# Substitutions in a minibinder against flagellar FliJ

The target was the flagellar protein FliJ from Acidobacteriota.

Target sequence: MARFRFRLEPVLQMRQRAEDQAQQALARAERQLQEAERGLALAENRLGDAYAAANEAERGGADVIRLTWHRNWIVVKTRDVEAARLDVRDRLETRDLRLRQAQEARKQRLVLARFKDRAQQAYDADVARLEMQAIDELATIKAARRAGDFQ

Starting binder sequence: SETMAELFDRLLRAFREGDFDEAIDTLIQALMLAEDNGDEEADRVLTRFGIAVNNRMGDDDDDDDD

A model of the two together, with the target as the first chain:
Amino acid sequence: MARFRFRLEPVLQMRQRAEDQAQQALARAERQLQEAERGLALAENRLGDAYAAANEAERGGADVIRLTWHRNWIVVKTRDVEAARLDVRDRLETRDLRLRQAQEARKQRLVLARFKDRAQQAYDADVARLEMQAIDELATIKAARRAGDFQ
Amino acid sequence: SETMAELFDRLLRAFREGDFDEAIDTLIQALMLAEDNGDEEADRVLTRFGIAVNNRMGDDDDDDDD
Repeated sequence: MARFRFRLEPVLQMRQRAEDQAQQALARAERQLQEAERGLALAENRLGDAYAAANEAERGGADVIRLTWHRNWIVVKTRDVEAARLDVRDRLETRDLRLRQAQEARKQRLVLARFKDRAQQAYDADVARLEMQAIDELATIKAARRAGDFQ
Repeated sequence: SETMAELFDRLLRAFREGDFDEAIDTLIQALMLAEDNGDEEADRVLTRFGIAVNNRMGDDDDDDDD
């Protein structure tokens, strides 16, 4: 008996799995970006503390050796901020790649899912047409037999 | 990237050769291009051809009791 059979169902399932995998990779990249952003915020706070400590030492009349130490410490913390910014940039690039990959996988699944819906609709319309044909043929035969009975 | 005409040629060739894996992959690419371009005529033609691909695969599976 004819039922609608979507022979591309295994392909649709494979595309669904591919989309799920791409979404998981994106979620991991987003978590890694969030951690890098927290690392940058921490590095920025530590640089701010280094500037505050240098300012306090200057107001307190610290000697040249101590002020030189504070300046060197600021250089170290500035480099820490620069490294954290590069890490955020790298994680953002990875997240953007995973986003494009997830969007592509989603497009492939949606196109195939929409095709499945259209194929189902075409099948249902053909079944309905054939049913109407059979009903019309029965009514025609019944009317012909009724007319023949008067003869 | 391939044009719609090149994708149609690949699709027809794959279908005629019975290479359904290539036909399906090409069909997906062509449907995506039609969607990206808003090309409703291509979308209709590709959908009707995809139904033919789906039905041809069913001819090989007619003795299944599913």

All structures and binding effects described here were predicted by computation, and none was measured in a laboratory.

Design 1. The binder received lysine in place of Ile28, aspartate in place of Thr47 and valine in place of Ile51. Predicted binding was reduced, and the complex could not be modelled reliably. In the parent sequence, Ile28 on helix 2 had rested against the target's Gln108 and Leu112. On helix 3, Thr47 had met target Phe115 and Arg118, and Ile51 had met Ala119. Adding two charges to this largely nonpolar face and shortening a third side chain probably weakened the packing.

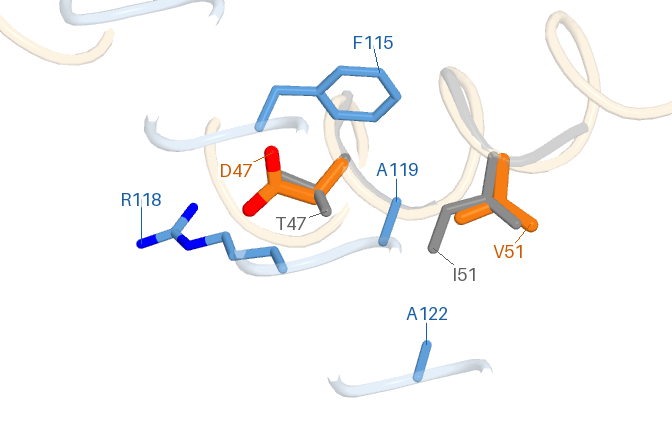
Valine in place of Ile51 and aspartate in place of Thr47, overlaid on the parent pose near target Phe115, Arg118 and Ala119, with old side chains gray, new ones orange and target residues blue. Here and below, any dashes link polar atoms that lie close in one sampled model; the text goes by what most predictions agree on, which may be fewer bonds.

Design 2. Asparagine in place of Met32, histidine in place of Asp43 and asparagine in place of Asp61 reduced predicted binding. No dependable arrangement of the chains emerged. Met32 had lain against the target's Gln108 and Val111, while Asp43 and Asp61 had formed salt bridges with its Arg118 and Arg7, respectively. The loss of either negative charge, or of the nonpolar methionine, could have been responsible.

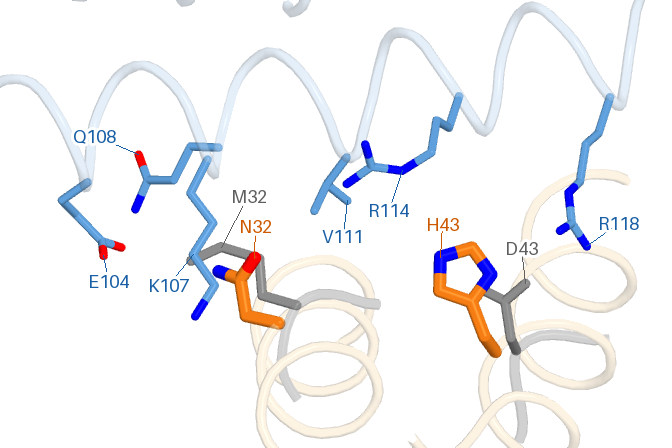
Asparagine in place of Met32 and histidine in place of Asp43, with target Gln108, Val111 and Arg118.

Design 3. With asparagine in place of Asp25 and glutamine in place of Ile51, predicted binding was reduced and the binder's placement was uncertain. Asp25, on helix 2, had paired with the target's Arg15, and its neutral amide counterpart could offer no such charge attraction. Glutamine also brought a polar group to where Ile51 had touched the methyl group of target Ala119.

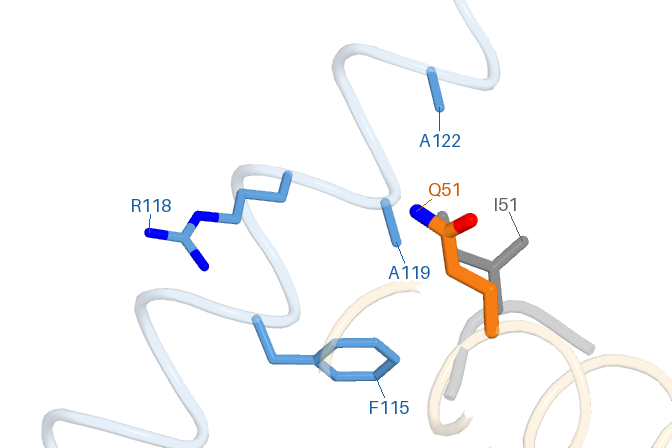
Glutamine in place of Ile51, with target Phe115, Arg118, Ala119 and Ala122.

Design 4. This design had phenylalanine in place of Met32, isoleucine in place of Glu35 and alanine in place of Gly58. It showed reduced predicted binding, without a trustworthy model of the complex. A rigid ring may have fitted less well than methionine against the target's Gln108 and Val111. Isoleucine could not keep the salt bridge from Glu35 to target Arg114, though the cost of that alone was unknown. Gly58 had only grazed target Arg7.

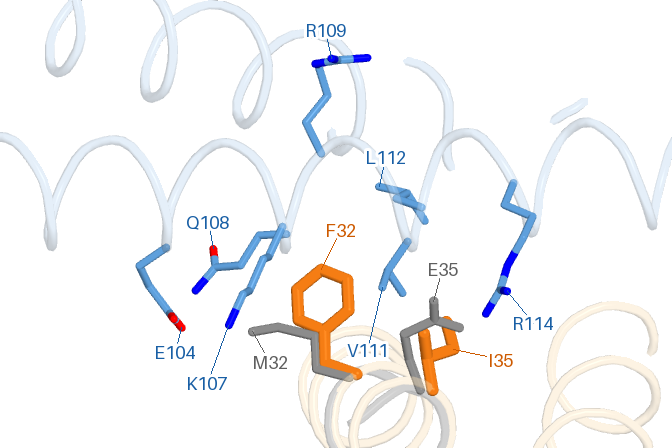
Phenylalanine in place of Met32 and isoleucine in place of Glu35, overlaid on the parent pose beside target Gln108, Val111 and Arg114.

Design 5. Tyrosine in place of Ile28, phenylalanine in place of Ile51 and isoleucine in place of Asn54 together reduced predicted binding. The docking was left unresolved. Asn54, on helix 3, had hydrogen-bonded to the target's backbone at Arg5 and Arg7, which an isoleucine side chain cannot do. Tyrosine may also have crowded target Gln108 and Leu112. The effect of the ring at position 51, facing target Ala119, could not be separated from these.

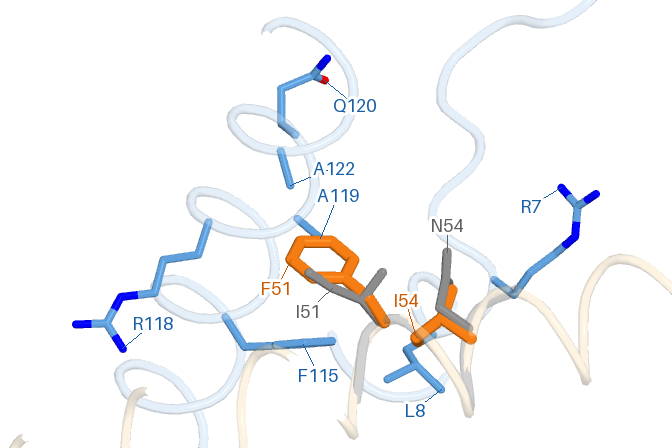
Isoleucine in place of Asn54 and phenylalanine in place of Ile51, overlaid on the parent pose near target Arg7, Phe115 and Ala119.

Design 6. The substitutions were glutamate in place of Ile28, isoleucine in place of Leu31 and leucine in place of Gly58. Predicted binding was again reduced, and no reliable complex was obtained. Glutamate put a charge where Ile28 had covered the target's Leu112, a likely penalty. Branching closer to the backbone may have altered how position 31 met target Val111, and leucine added bulk near target Arg7.

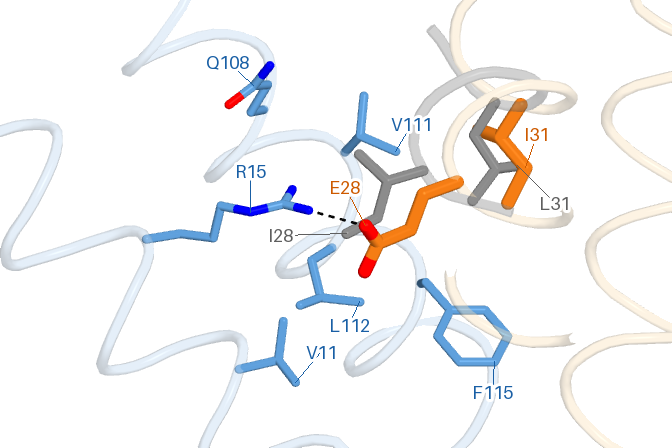
Glutamate in place of Ile28 and isoleucine in place of Leu31, with target Gln108, Val111 and Leu112.

Design 7. Glutamate in place of Asp25, phenylalanine in place of Leu31 and glutamine in place of Asn54 improved predicted binding. Glu25 preserved the salt bridge to the target's Arg15. Phe31 kept the contact with target Val111 and also reached Phe115. Gln54 gave up the hydrogen bond to the backbone of target Arg5, but held the one to Arg7 and lay against both Phe6 and Arg7. Each substitution kept its chemical character while extending its reach, which plausibly helped. All three were carried forward in the new parent sequence.

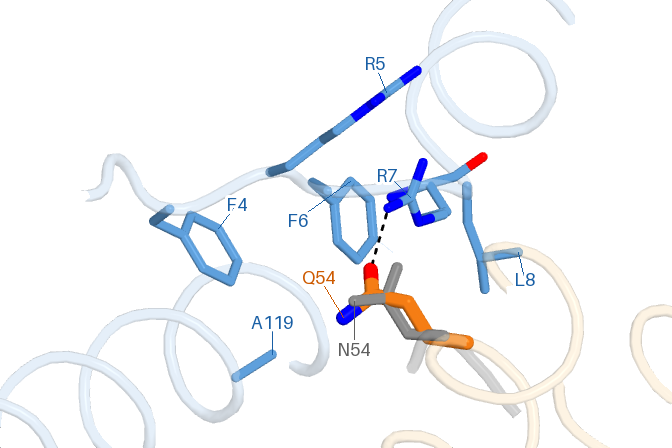
Glutamine in place of Asn54, with target Arg5, Phe6, Arg7 and Leu8.

Design 8. Helix 2 was given tyrosine in place of Ile28, glutamine in place of Phe31 and lysine in place of Glu35. Predicted binding was sharply reduced, and the binder found no well-defined position. Glutamine removed the ring that had covered the target's Val111 and Phe115, while lysine put a positive charge opposite Arg114, the former partner of Glu35. Both seemed unfavorable, and tyrosine may have been too large beside target Gln108.

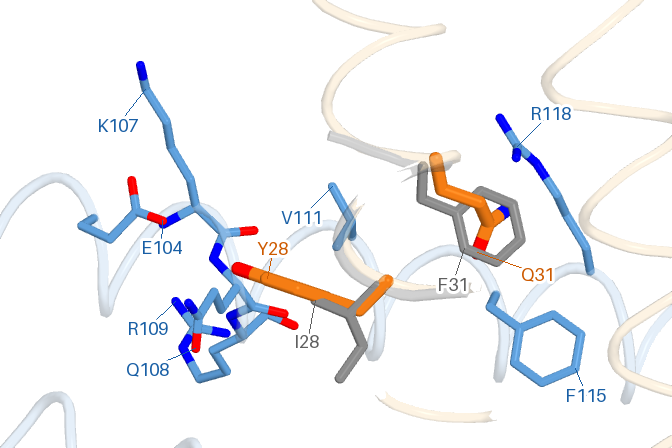
Tyrosine in place of Ile28 and glutamine in place of Phe31, overlaid on the parent pose near target Gln108, Val111 and Phe115.

Design 9. Methionine in place of Glu35, phenylalanine in place of Ile51 and lysine in place of Gln54 gave reduced predicted binding. Met35 exchanged the salt bridge for packing against the target's Leu110, Val111 and Arg114. Phe51 kept the isoleucine's contacts with target Phe115 and Ala119 and added Arg118 and Ala122. Lys54 still touched target Arg7, but lost Phe6 and the backbone hydrogen bond. That loss, with like charges now side by side, may have outweighed the broader packing.

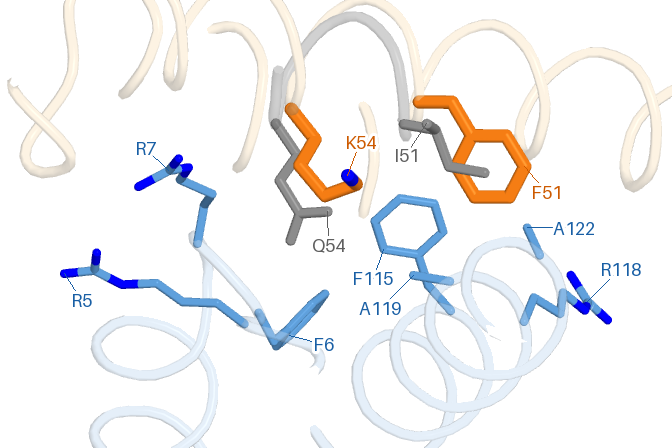
Lysine in place of Gln54 and phenylalanine in place of Ile51, with target Phe6, Arg7, Phe115 and Ala122.

Design 10. When the binder carried glutamine in place of Glu25, glutamate in place of Asp43 and aspartate in place of Gly58, predicted binding was greatly reduced. The modelled interface was unreliable. As in design 3, an amide at position 25 removed the charge facing the target's Arg15. Glutamate at 43 kept its charge, but may have been too long to pair with target Arg118 as Asp43 had. The effect of an acid at 58, near target Arg7, was unclear.

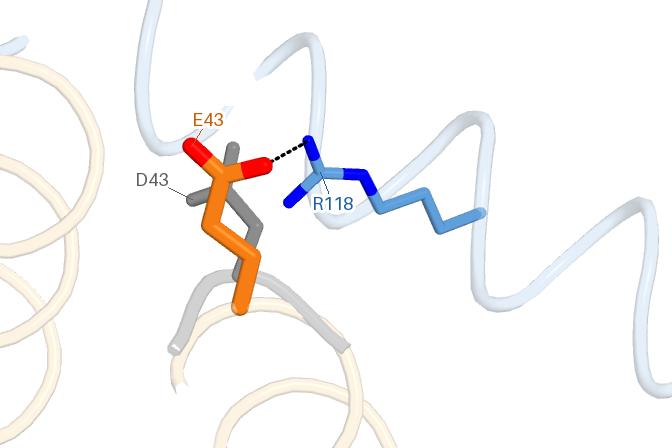
Glutamate in place of Asp43, with target Arg118.

Design 11. Helix 3 received proline in place of Asp43, glutamine in place of Ile51 and phenylalanine in place of Gly58. A large reduction in predicted binding followed, with no credible docking. Proline could not form the salt bridge to the target's Arg118 and may have distorted the helix. Glutamine was probably a poor match for target Phe115 and Ala119, and phenylalanine added a large ring near Arg7.

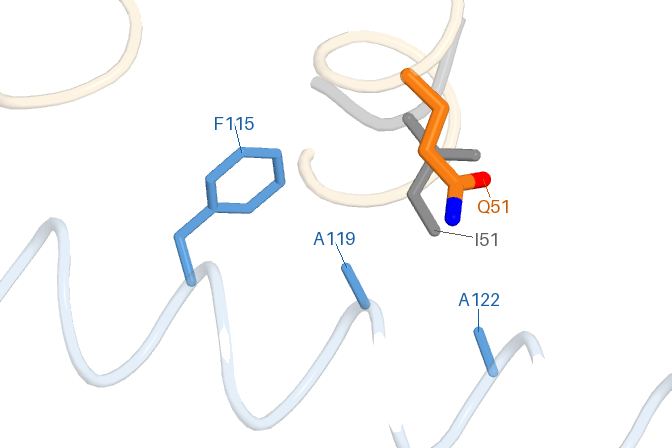
Glutamine in place of Ile51, with target Phe115, Ala119 and Ala122.

Design 12. Aspartate in place of Met32 and leucine in place of Gln54 reduced predicted binding substantially, leaving the binder's position in doubt. Met32 had spanned the target's Lys107, Gln108 and Val111, and a short acid probably covered that surface poorly despite the nearby lysine. Leucine, although close to glutamine in size, had no amide to bond with the backbone of target Arg7.

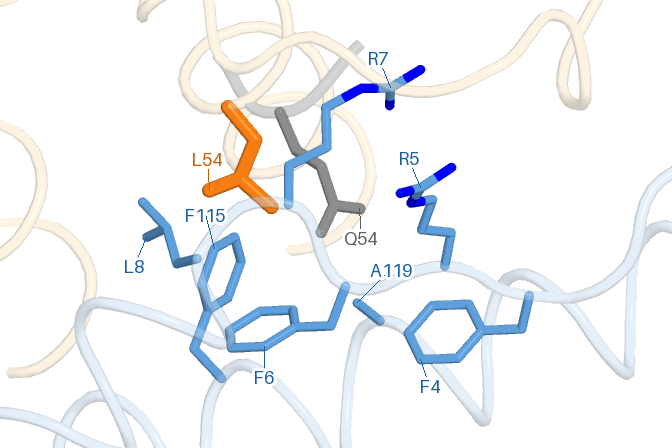
Leucine in place of Gln54, with target Phe6, Arg7 and Leu8.

Design 13. With lysine in place of Ala52 and glutamate in place of Asp61, both on helix 3, predicted binding was improved. Asp61 had paired with the target's Arg7 in the starting design but had no persistent contact in the current parent sequence. Glu61, longer by one methylene, formed salt bridges with both Arg5 and Arg7 of the target. Position 52 made no lasting target contact before or after, so glutamate was the likelier cause. Both substitutions passed into the new parent sequence.

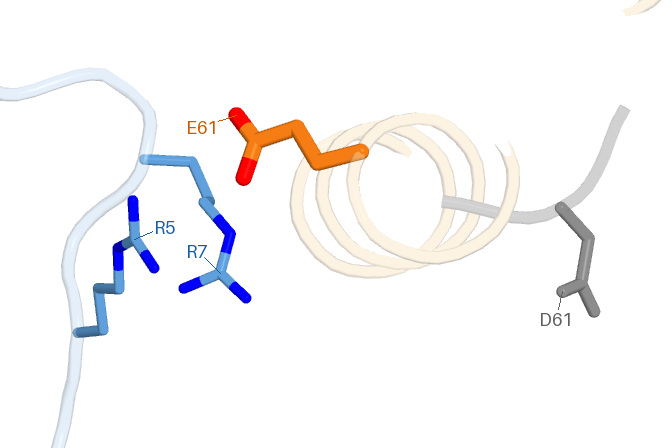
Glutamate in place of Asp61, with the earlier binder overlaid on the new pose beside target Arg5 and Arg7.

Design 14. This design combined threonine in place of Asp43, lysine in place of Gln54 and aspartate in place of Glu61. Predicted binding was strongly reduced, and the complex could not be placed with any certainty. Threonine removed the charge that had by then engaged both Arg114 and Arg118 of the target. Lysine replaced the amide bonded to the target's Arg7 backbone, and aspartate shortened the reach toward Arg5 and Arg7. Both ends of the helix 3 contact were probably weakened.

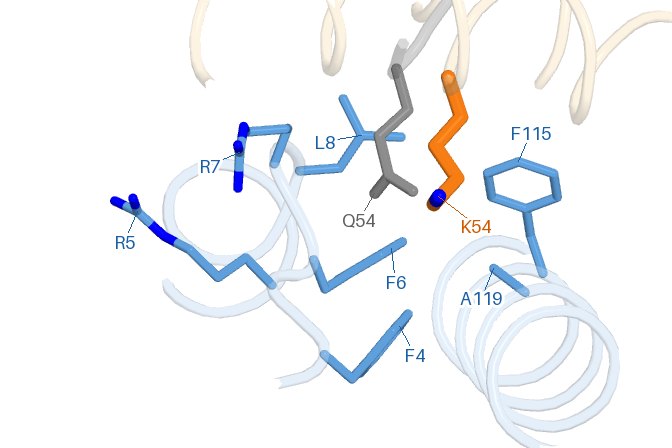
Lysine in place of Gln54, with target Arg5, Phe6 and Arg7.

Design 15. Valine in place of Met32, leucine in place of Glu35 and phenylalanine in place of Ile51 led to improved predicted binding. Val32 retained the contacts with the target's Lys107, Gln108 and Val111. Leu35 traded the Arg114 salt bridge for packing on target Lys107 and Val111, and the binder's Asp36 gained contact with Lys107. Phe51 spread across target Phe115, Arg118, Ala119 and Ala122. The wider nonpolar contact was a plausible cause, and suggested that designs 5 and 9, which also had Phe51, had suffered from their other substitutions. This became the parent sequence.

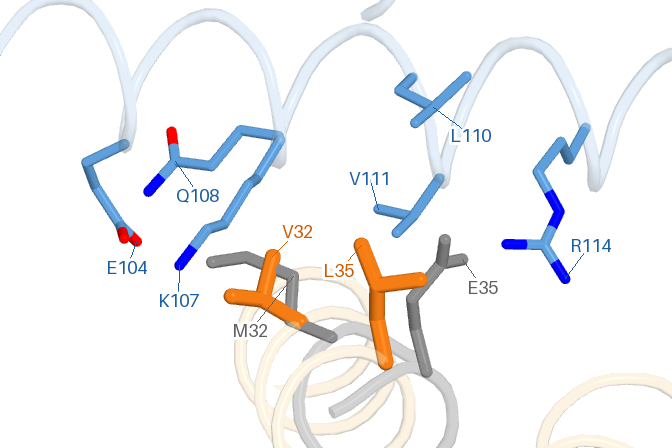
Valine in place of Met32 and leucine in place of Glu35, with target Lys107, Gln108, Val111 and Arg114.

Design 16. Alanine in place of Gly58 and alanine in place of Asp64 left predicted binding essentially unchanged. Ala58, like glycine, only brushed the target's Arg7, and position 64, in a binder loop, had no consistent target contact with either residue. Neither substitution was kept.

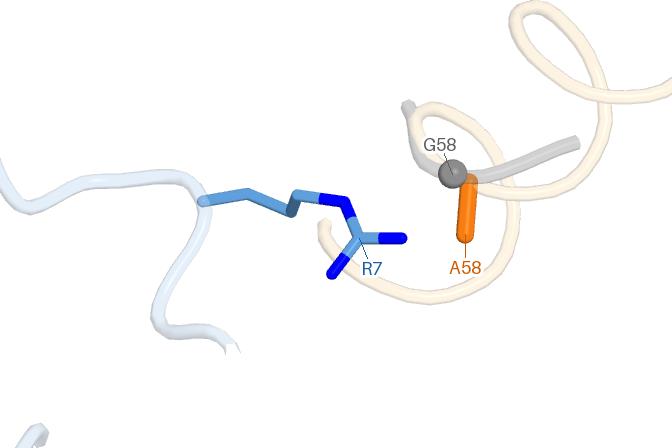
Alanine in place of Gly58, with target Arg7.

Design 17. The binder took tryptophan in place of Phe31, valine in place of Asp43 and methionine in place of Phe51. Predicted binding was reduced. Trp31 met the same target residues as before, Val111 and Phe115, and Met51 fell short of Ala122. Val43 lost the salt bridges to target Arg114 and Arg118 and scarcely reached the former. The binder's Glu40 picked up Arg114, but Leu35 and Asp36 left target Lys107, and Thr47 lost a hydrogen bond to Arg118. These losses probably exceeded the gain.

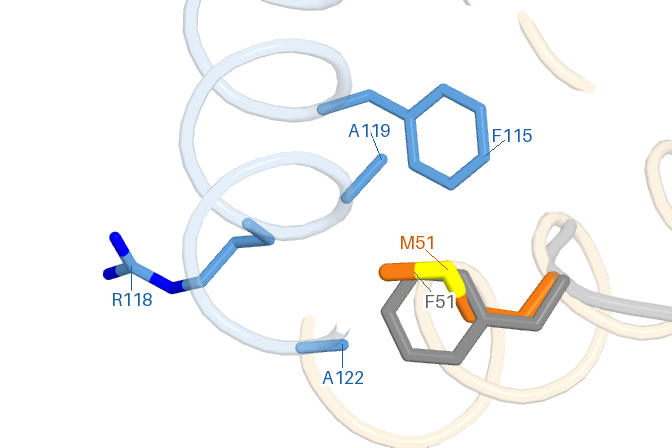
Methionine in place of Phe51, with target Phe115, Arg118, Ala119 and Ala122.

Design 15 was the best overall, combining its substitutions with those of designs 7 and 13. Its interface was modelled with confidence, and its predicted binding was greatly improved over the start.

Final binder sequence: SETMAELFDRLLRAFREGDFDEAIETLIQAFVLALDNGDEEADRVLTRFGFKVQNRMGDDEDDDDD

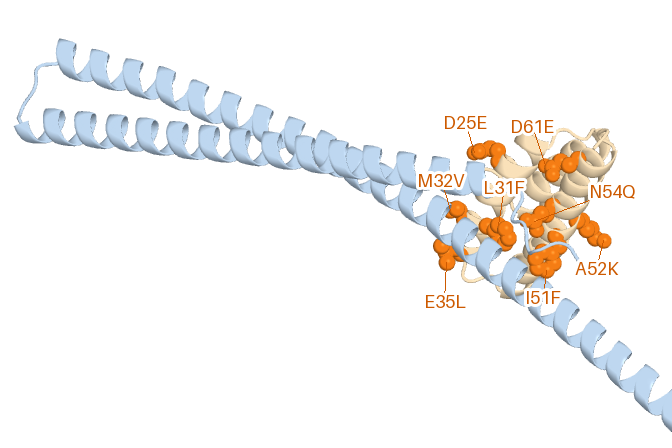
The final complex, with the target pale blue, the binder pale orange and the side chains that differ from the start as orange spheres.

Because substitutions were always made in groups, preferences at single positions remained inferences. The predictions favored a nonpolar core along the target helix from Lys107 to Ala122. The binder supplied Ile28 against Gln108, aliphatic Val32 and Leu35 against Lys107 and Val111, and phenylalanines at 31 and 51 on Phe115. Its Thr47 packed on target Phe115 and hydrogen-bonded to Arg118. Binder Ile24 and Met57, never varied, covered target Leu8.

Around that core, the predictions favored acids facing the target's basic residues: Glu25 for Arg15, Asp36 for Lys107, Asp43 for Arg114 and Arg118, and the longer Glu61 for Arg5 and Arg7. An acid at 35 was dispensable. Position 54 was best served by an amide, preferably glutamine, able to bond to the backbone of target Arg7.

The predictions argued against replacing Asp43, neutralizing position 25, or putting lysine or an aliphatic residue at 54. Designs with charge or tyrosine at 28, polar side chains at 31, 32 or 51, or anything larger than alanine at 58 also had reduced predicted binding.